The target was an endonuclease domain-containing protein from Micrococcus, possibly just one domain of it: MRTARAVLERMRVGADSPYETFLRLALVDAGLPEPHLQARPRAEEWDCPEVDLYVAEADVALQYDGESHLTPERQAADARRDAWLLARGCPTLRVNRLDHREGYRRVIGLVRDRLEQTDGPGGP

The starting binder was a nanobody, numbered sequentially along its chain: EVQLVESGGGLVEAGGSLRLSCVASGLTSRLYTMAWFRQVPGQEREFVSHIIWRNGYTYYADSVKGRFTISRDNAKNAMYLQMNELKPDDTAVYYCAAARVARRDRTGPSSYDFWGQGTQVTVSS

Modelled complex:
């Protein structure tokens, strides 16, 4: 039995628990660097927030946004976290259930594009 | 051409400390990743630690986590490995490695484009 199928079976049991595993495996299967789980992208700073997944080579955070009824307090906290990281050059990609249904194509593409950024249009 | 030069190896008693340095020269652009590997004769190179140059993010092999600390100095294009609580099992030739592009497998030697000559670390009991 393949790892992806085992993960899919576990997702049927838990509502949002296995989504980070699916996202991690989708990135790895697409040839991207394995993301760090529950990571602090700027761990040397004591107030660095924790993110669900972090692709260090791309310096990008991935957060699953699976709740359909976010409170204003949660939205404000999410915005503060995202802004804190963005100020340090680390954008946050919000990942949802539609991304899961589409095999994470949007997320994979954005991470791959960021990994390939080195120079402007005239670069090698 | 990119050159990596290791230094800081030597003989140390178990429980002691050493600090390895790797200086990169010949760079025209920033490196994505630098890493330490080690090798015992007759064995494959073993991943020790890496650091992502863009942001300083670090990762360690389980066997050295908590005892070794990788760091960098962007101004000097230098990477360091502070090795504490050394054990006889840490005896090896330590290699500095670097990559200009992000690769799928950060822990595999094939993911690195440039290698230093190696520096011997010997831990006596």
């Amino acid at each position: 039995m393949r790892t992806a199928r085992a993960v899919l079976e576990r997702m049927r049991v838990g509502a949002d628990s296995p989504y980070e595993t699916f996202l991690r495996l989708a990135l790895v299967d697409a040839g991207l660097p394995e993301p760090h789980l529950q990571a602090r992208p700027r761990a040397e700073e004591w107030d660095c927030p924790e993110v669900d997944l972090y692709v260090a080579e791309a310096d990008v955070a991935l957060q699953y946004d699976g709740e359909s009824h976010l409170t204003p307090e949660r939205q404000a906290a999410d915005a503060r976290r995202d802004a804190w990281l963005l100020a340090r050059g680390c954008p946050t990609l919000r990942v949802n259930r539609l991304d899961h249904r589409e095999g994470y194509r949007r997320v994979i593409g954005l991470v791959r594009d960021r990994l390939e950024q080195t120079d402007g249009p005239g670069g090698p | 051409e990119v050159q990596l030069v290791e230094s800081g190896g030597g003989l140390v008693e178990a429980g002691g400390s050493l600090r390895l340095s790797c200086v990169a020269s010949g760079l025209t652009s920033r490196l994505y990743t630098m890493a330490w590997f080690r090798q015992v004769p007759g064995q494959e190179r073993e991943f020790v630690s890496h650091i992502i140059w863009r942001n300083g993010y670090t990762y360690y092999a389980d066997s050295v986590k908590g005892r070794f600390t990788i760091s960098r100095d962007n101004a000097k294009n230098a990477m360091y490995l502070q090795m504490n609580e050394l054990k006889p099992d840490d005896t090896a030739v330590y290699y500095c490695a670097a990559a200009r592009v992000a690769r799928r497998d950060r822990t595999g030697p094939s993911s690195y484009d440039f290698w230093g000559q190696g520096t011997q670390v010997t831990v006596s009991s």

The site spanned the target's loop residues E34, H36 and P41, strand residue Y54, and helical A56 and E57, which faced the binder's CDR2 and CDR3 loops. All structures and outcomes were computed from predicted interfaces, not measured. Each variant was compared with the parent sequence, the best design up to then.

The first variant was Y57L+R106F. In CDR2, Y57 lay against target H36, P41, Y54 and A56; in CDR3, R106 touched target H36, hydrogen-bonded to E34's backbone and formed a salt bridge with E57. The pair was predicted to weaken binding. No reliable pose emerged, perhaps because leucine lacks a flat ring and phenylalanine lacks polar groups.

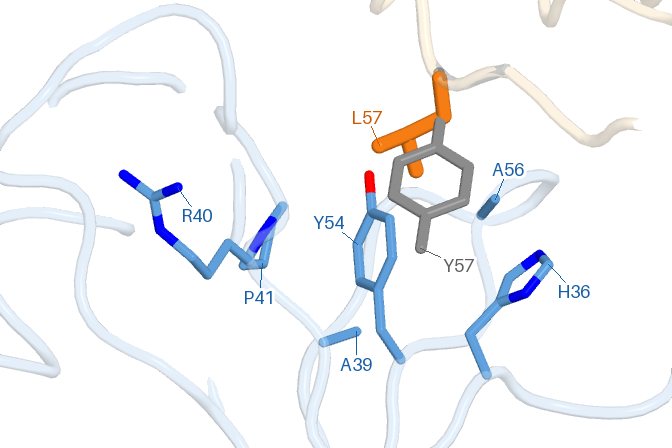
Y57L on the parent's pose near target H36, P41 and Y54, with the old side chain gray, the new orange and target residues blue. Throughout, dashed lines are the polar contacts of just the one model drawn; only those that persist from model to model count as bonds in the text.

I52G+R54S+N55V altered CDR2, where I52 rested on target A56 and E57, R54 had no stable partner, and N55 hydrogen-bonded to target Y54 and A56's backbone. Binding was predicted to weaken. The placement became uncertain, plausibly through lost packing and hydrogen bonds.

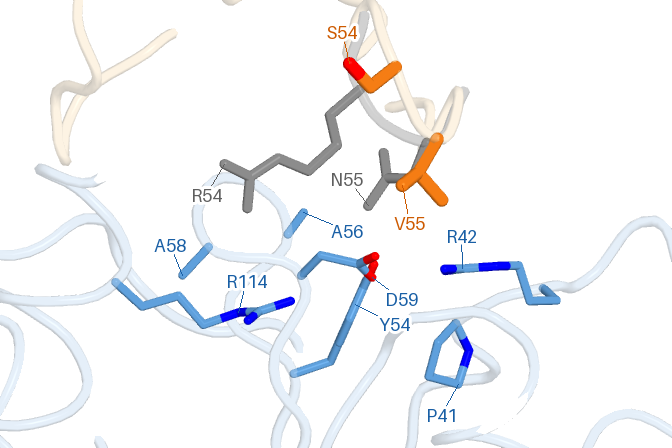
N55V and R54S on the parent's pose, near target Y54, A56 and D59.

N55V+R104S+R106K replaced the hydrogen-bonding N55 and R106, along with R104, which grazed target V28 and G31 to E34. These edits were predicted to weaken binding, and left the pose unresolved. Lysine preserved the charge at 106, but that did not suffice in this combination.

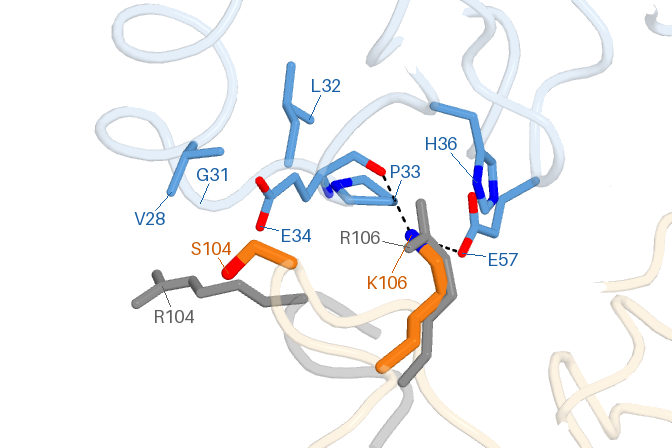
R106K and R104S near target E34, H36 and E57.

I52T+R106F changed two binder residues touching target E57, one by packing and one by charge. The model predicted weaker binding and settled on no arrangement. A smaller contact surface or the missing salt bridge could have been responsible.

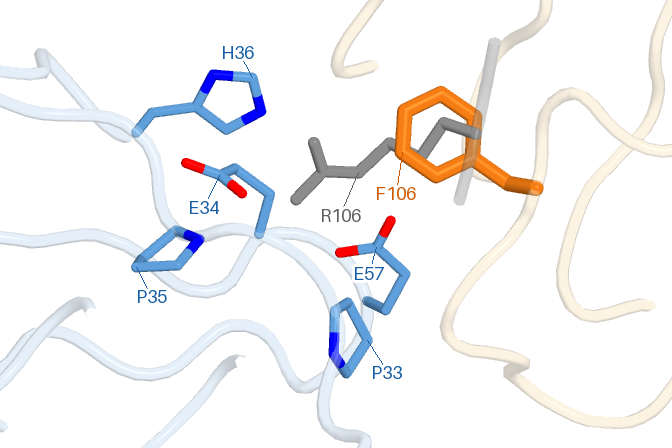
R106F near target E34, H36 and E57.

I52R+Y57S+R104L replaced both CDR2 residues packed on target A56, plus the lightly touching R104. Predicted binding weakened, with no dependable pose. Serine probably could not cover the surface that the ring had.

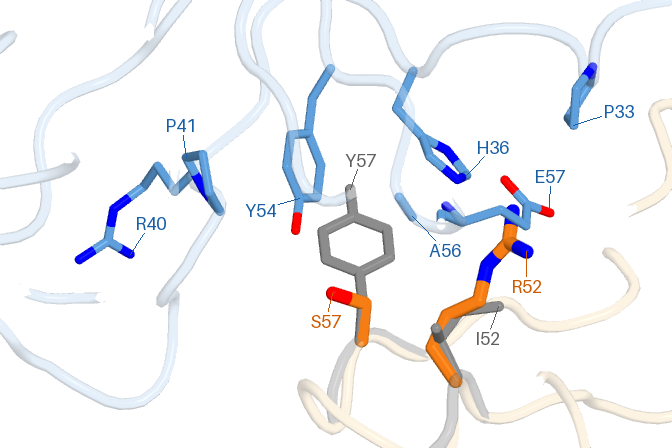
Y57S and I52R on the parent's pose, near target H36, A56 and E57.

N55R+Y57H changed the binder's two contacts with target Y54. This was predicted to weaken binding, and the complex was again uncertain. Arginine may have been too long, or histidine too small and polar.

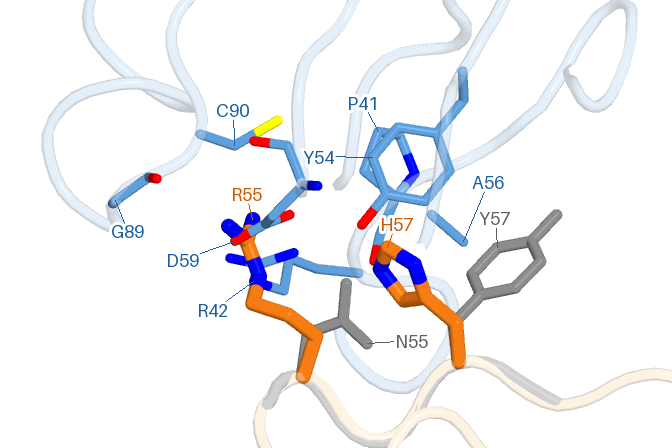
N55R and Y57H on the parent's pose, near target P41, Y54 and A56.

Y57F+D105W removed the hydroxyl from the ring beside target H36 and P41, and replaced a CDR3 aspartate with no lasting contact. The pair was predicted to strengthen binding and became the parent sequence. F57 kept tyrosine's partners and W105 packed on target V28 and E34, although R106 stopped packing on E57. The added nonpolar surface may have helped, but neither edit was tested alone.

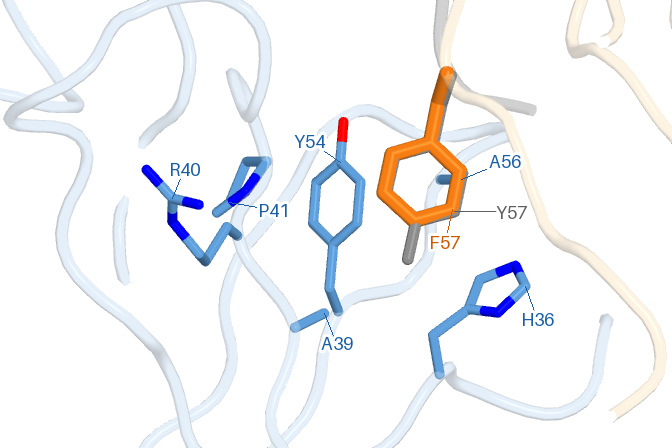
Y57F near target H36, P41, Y54 and A56.

F57Y+R104G+R106Q came next. F57 filled the same patch, R104 now paired backbone to backbone with target E34, and R106 bonded to target E34 and H36, with a salt bridge to the former. Binding was predicted to weaken. Y57 kept the ring contacts and G104 added a backbone bond to target L32, but Q106 turned to target P33 and E57. Losing the hold on E34 and H36 was a likely cost.

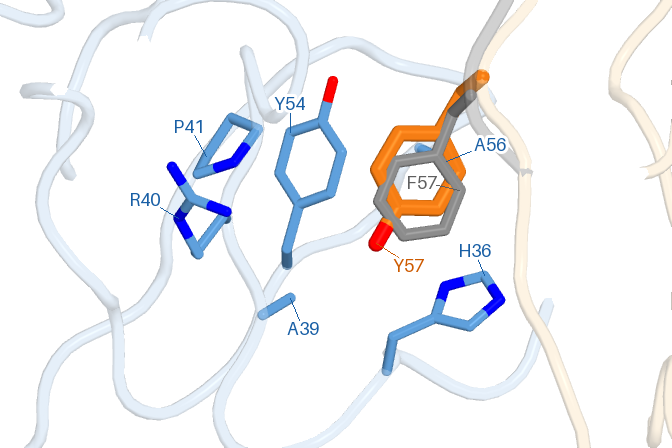
F57Y near target H36, P41, Y54 and A56.

R104G+G108R removed the side chain from the residue backbone-bonded to target E34, and gave one to a CDR3 glycine without steady contacts. It was predicted to strengthen binding greatly, and both edits were carried forward. G104 paired with the backbones of target L32 and E34, binder H50 bonded to target H36, and binder A102 gained packing on target P33 and L115. Glycine may have let the loops fit more closely; R108 found no regular partner, though an indirect contribution remained possible.

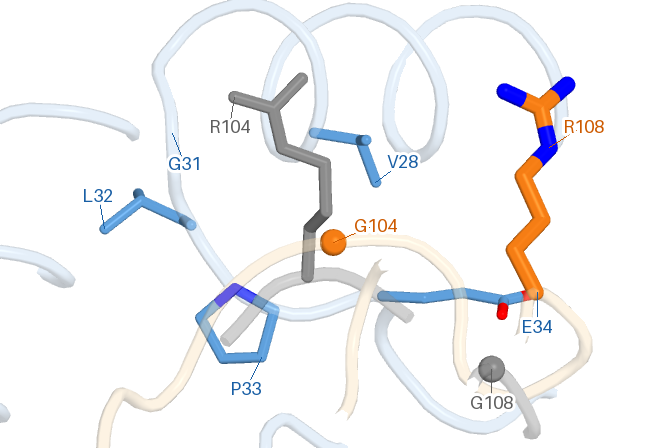
R104G and G108R, with target L32, P33 and E34.

I52Y+R54Y placed rings where I52 packed on target A56 and E57 and where R54 now touched target T118 and G120's backbone. Predicted binding weakened sharply. No trustworthy pose was found, possibly because the rings crowded CDR2.

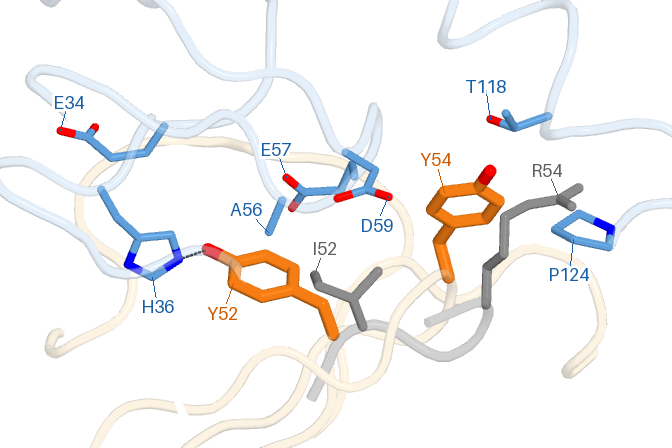
R54Y and I52Y near target A56, E57 and T118.

A102I+R106Q altered CDR3, where A102 sat against target P33, E57 and L115, and R106 gripped target E34, P35 and H36. The pair was predicted to weaken binding substantially. I102 lost target L115, Q106 bonded only to target E57, and G104 lost its bond to target L32. CDR3 had apparently loosened from the target loop.

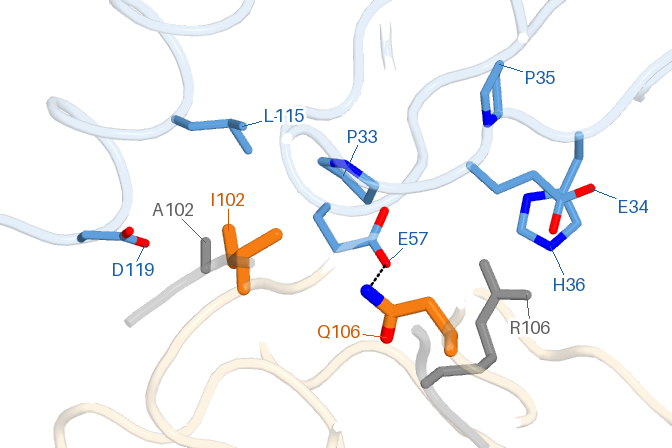
R106Q and A102I near target P33, E34, H36 and E57.

V101P+A102I+R106Q repeated those edits and also replaced V101, a CDR3 residue with no consistent contact. This variant was predicted to strengthen binding and became the parent sequence. Q106 now held target E34, P35 and H36 without a salt bridge, and I102 packed on target E57 and bonded to it through its own backbone. In CDR1, T28 reached target P124, Y32 packed on target L115, and T33 bonded to target E57.

Only V101P separated this variant from the previous one, so it accounted for the reversal. Since P101 merely brushed target P33 and E57, its rigid backbone probably shaped CDR3 to suit the other edits.

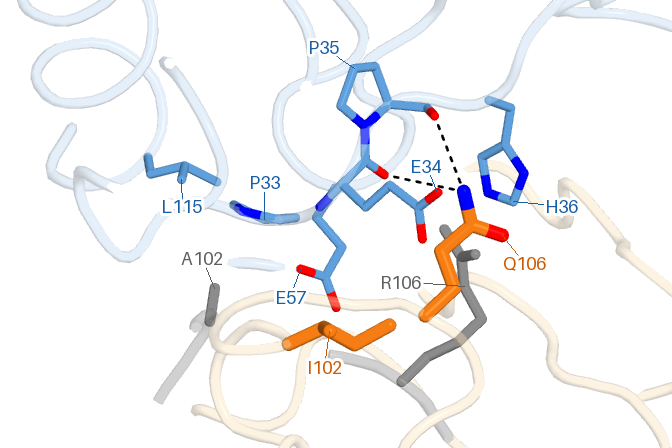
R106Q and A102I near target E34, P35, H36 and E57.

Y32M+Y59D+G104H touched all three CDRs. Y32 lay on target E57, L115 and P121 and bonded to L115's backbone, Y59 leaned on target H36, and G104 paired with target L32 and E34. Binding was predicted to weaken markedly, with no credible pose. Losing the rings or crowding the backbone pairing could each have contributed.

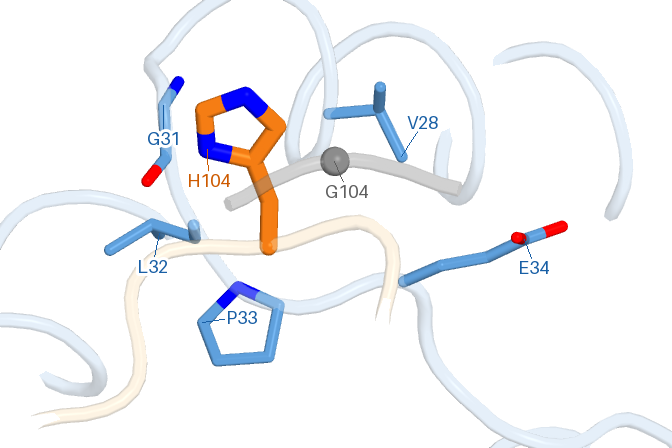
G104H near target L32, P33 and E34.

I102L+G104R+W105G changed I102 at target E57, the backbone-paired G104, and W105, which now covered target R10, L25, V28 and E34. The edits were predicted to weaken binding severely, and the binder's position became unclear. Earlier parents had tolerated R104, making the missing tryptophan a plausible, though unisolated, cause.

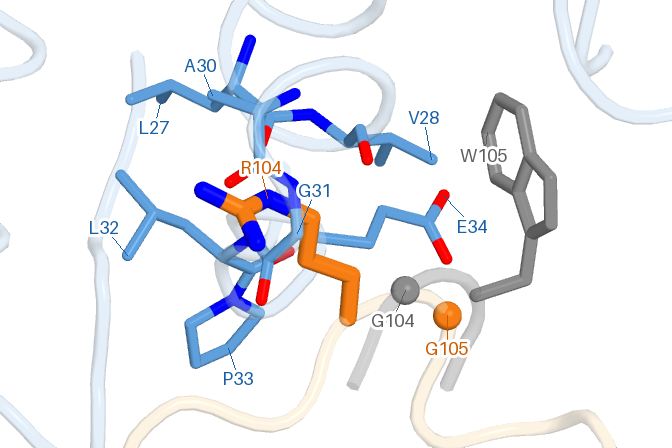
G104R and W105G on the parent's pose, near target V28, L32 and E34.

R30F+R54K replaced two binder arginines near target P121: R30 in CDR1 skimmed it and R54 packed on it. The prediction was for much weaker binding. F30 still only skimmed P121, and K54 bonded to target T118's backbone. Binder T33 and I102 lost their bonds to target E57, and Y32 its packing on target L115, which suggested a disturbance spreading beyond the edits.

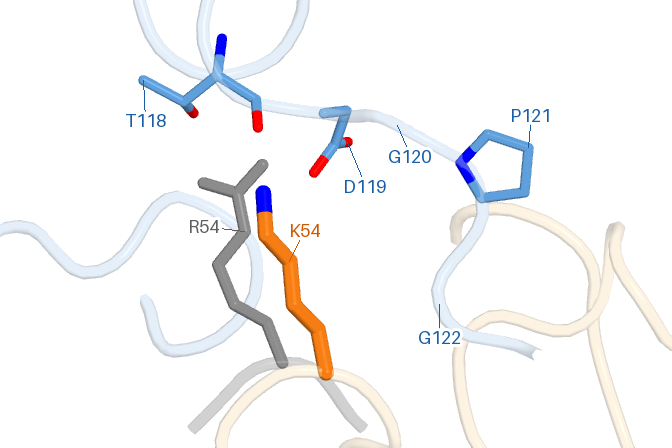
R54K near target T118, G120 and P121.

W53Q+I102H replaced CDR2's W53, which rested on target G123, and I102 at target E57. It was predicted to weaken binding considerably. The pose shifted, Q53 had no steady partner, and H102 only grazed target P33. Although Q106 gained a bond to target E57, T28 and Y32 lost contacts. The more polar side chains probably failed to maintain the packing.

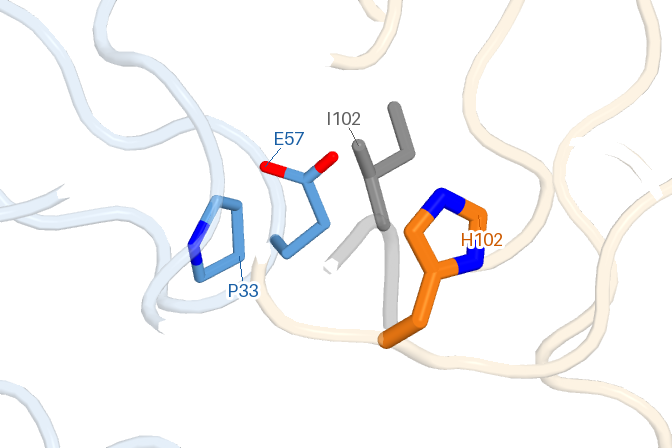
I102H near target P33 and E57.

The best design carried Y57F+V101P+A102I+R104G+D105W+R106Q+G108R. It had a confidently modelled interface and was predicted to bind far more strongly than the start: EVQLVESGGGLVEAGGSLRLSCVASGLTSRLYTMAWFRQVPGQEREFVSHIIWRNGFTYYADSVKGRFTISRDNAKNAMYLQMNELKPDDTAVYYCAAARPIRGWQTRPSSYDFWGQGTQVTVSS

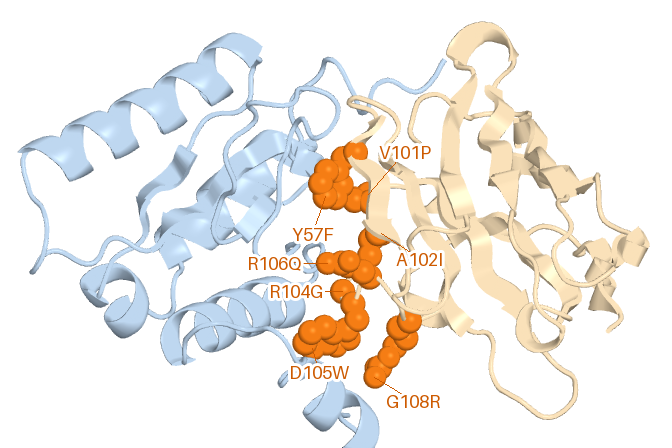
The final complex, with the target pale blue, the binder pale orange and side chains differing from the start as orange spheres.

Overall, the predictions favored a CDR3 fitted closely to the target's L32 to H36 loop: glycine at 104 for backbone pairing, tryptophan at 105 over target L25 and V28, and a hydrogen-bonding side chain at 106. Glutamine served there, alongside isoleucine at 102, only with proline at 101.

In CDR2, they favored an aromatic ring at 57 against target H36, P41 and Y54, isoleucine at 52 on target A56 and E57, and asparagine at 55 bonding to target Y54, A56 and D59. Binder H50 and Y59 also held target H36, T33 bonded to target E57, and Y32, W53 and R54 met the target's C-terminal region.

The predictions disfavored replacing I52 or N55, stripping rings from binder positions 32, 53, 57, 59 or 105, and loosening the hold on target E34, H36 or E57. Because edits always came in groups, these preferences applied more firmly to combinations than to single residues.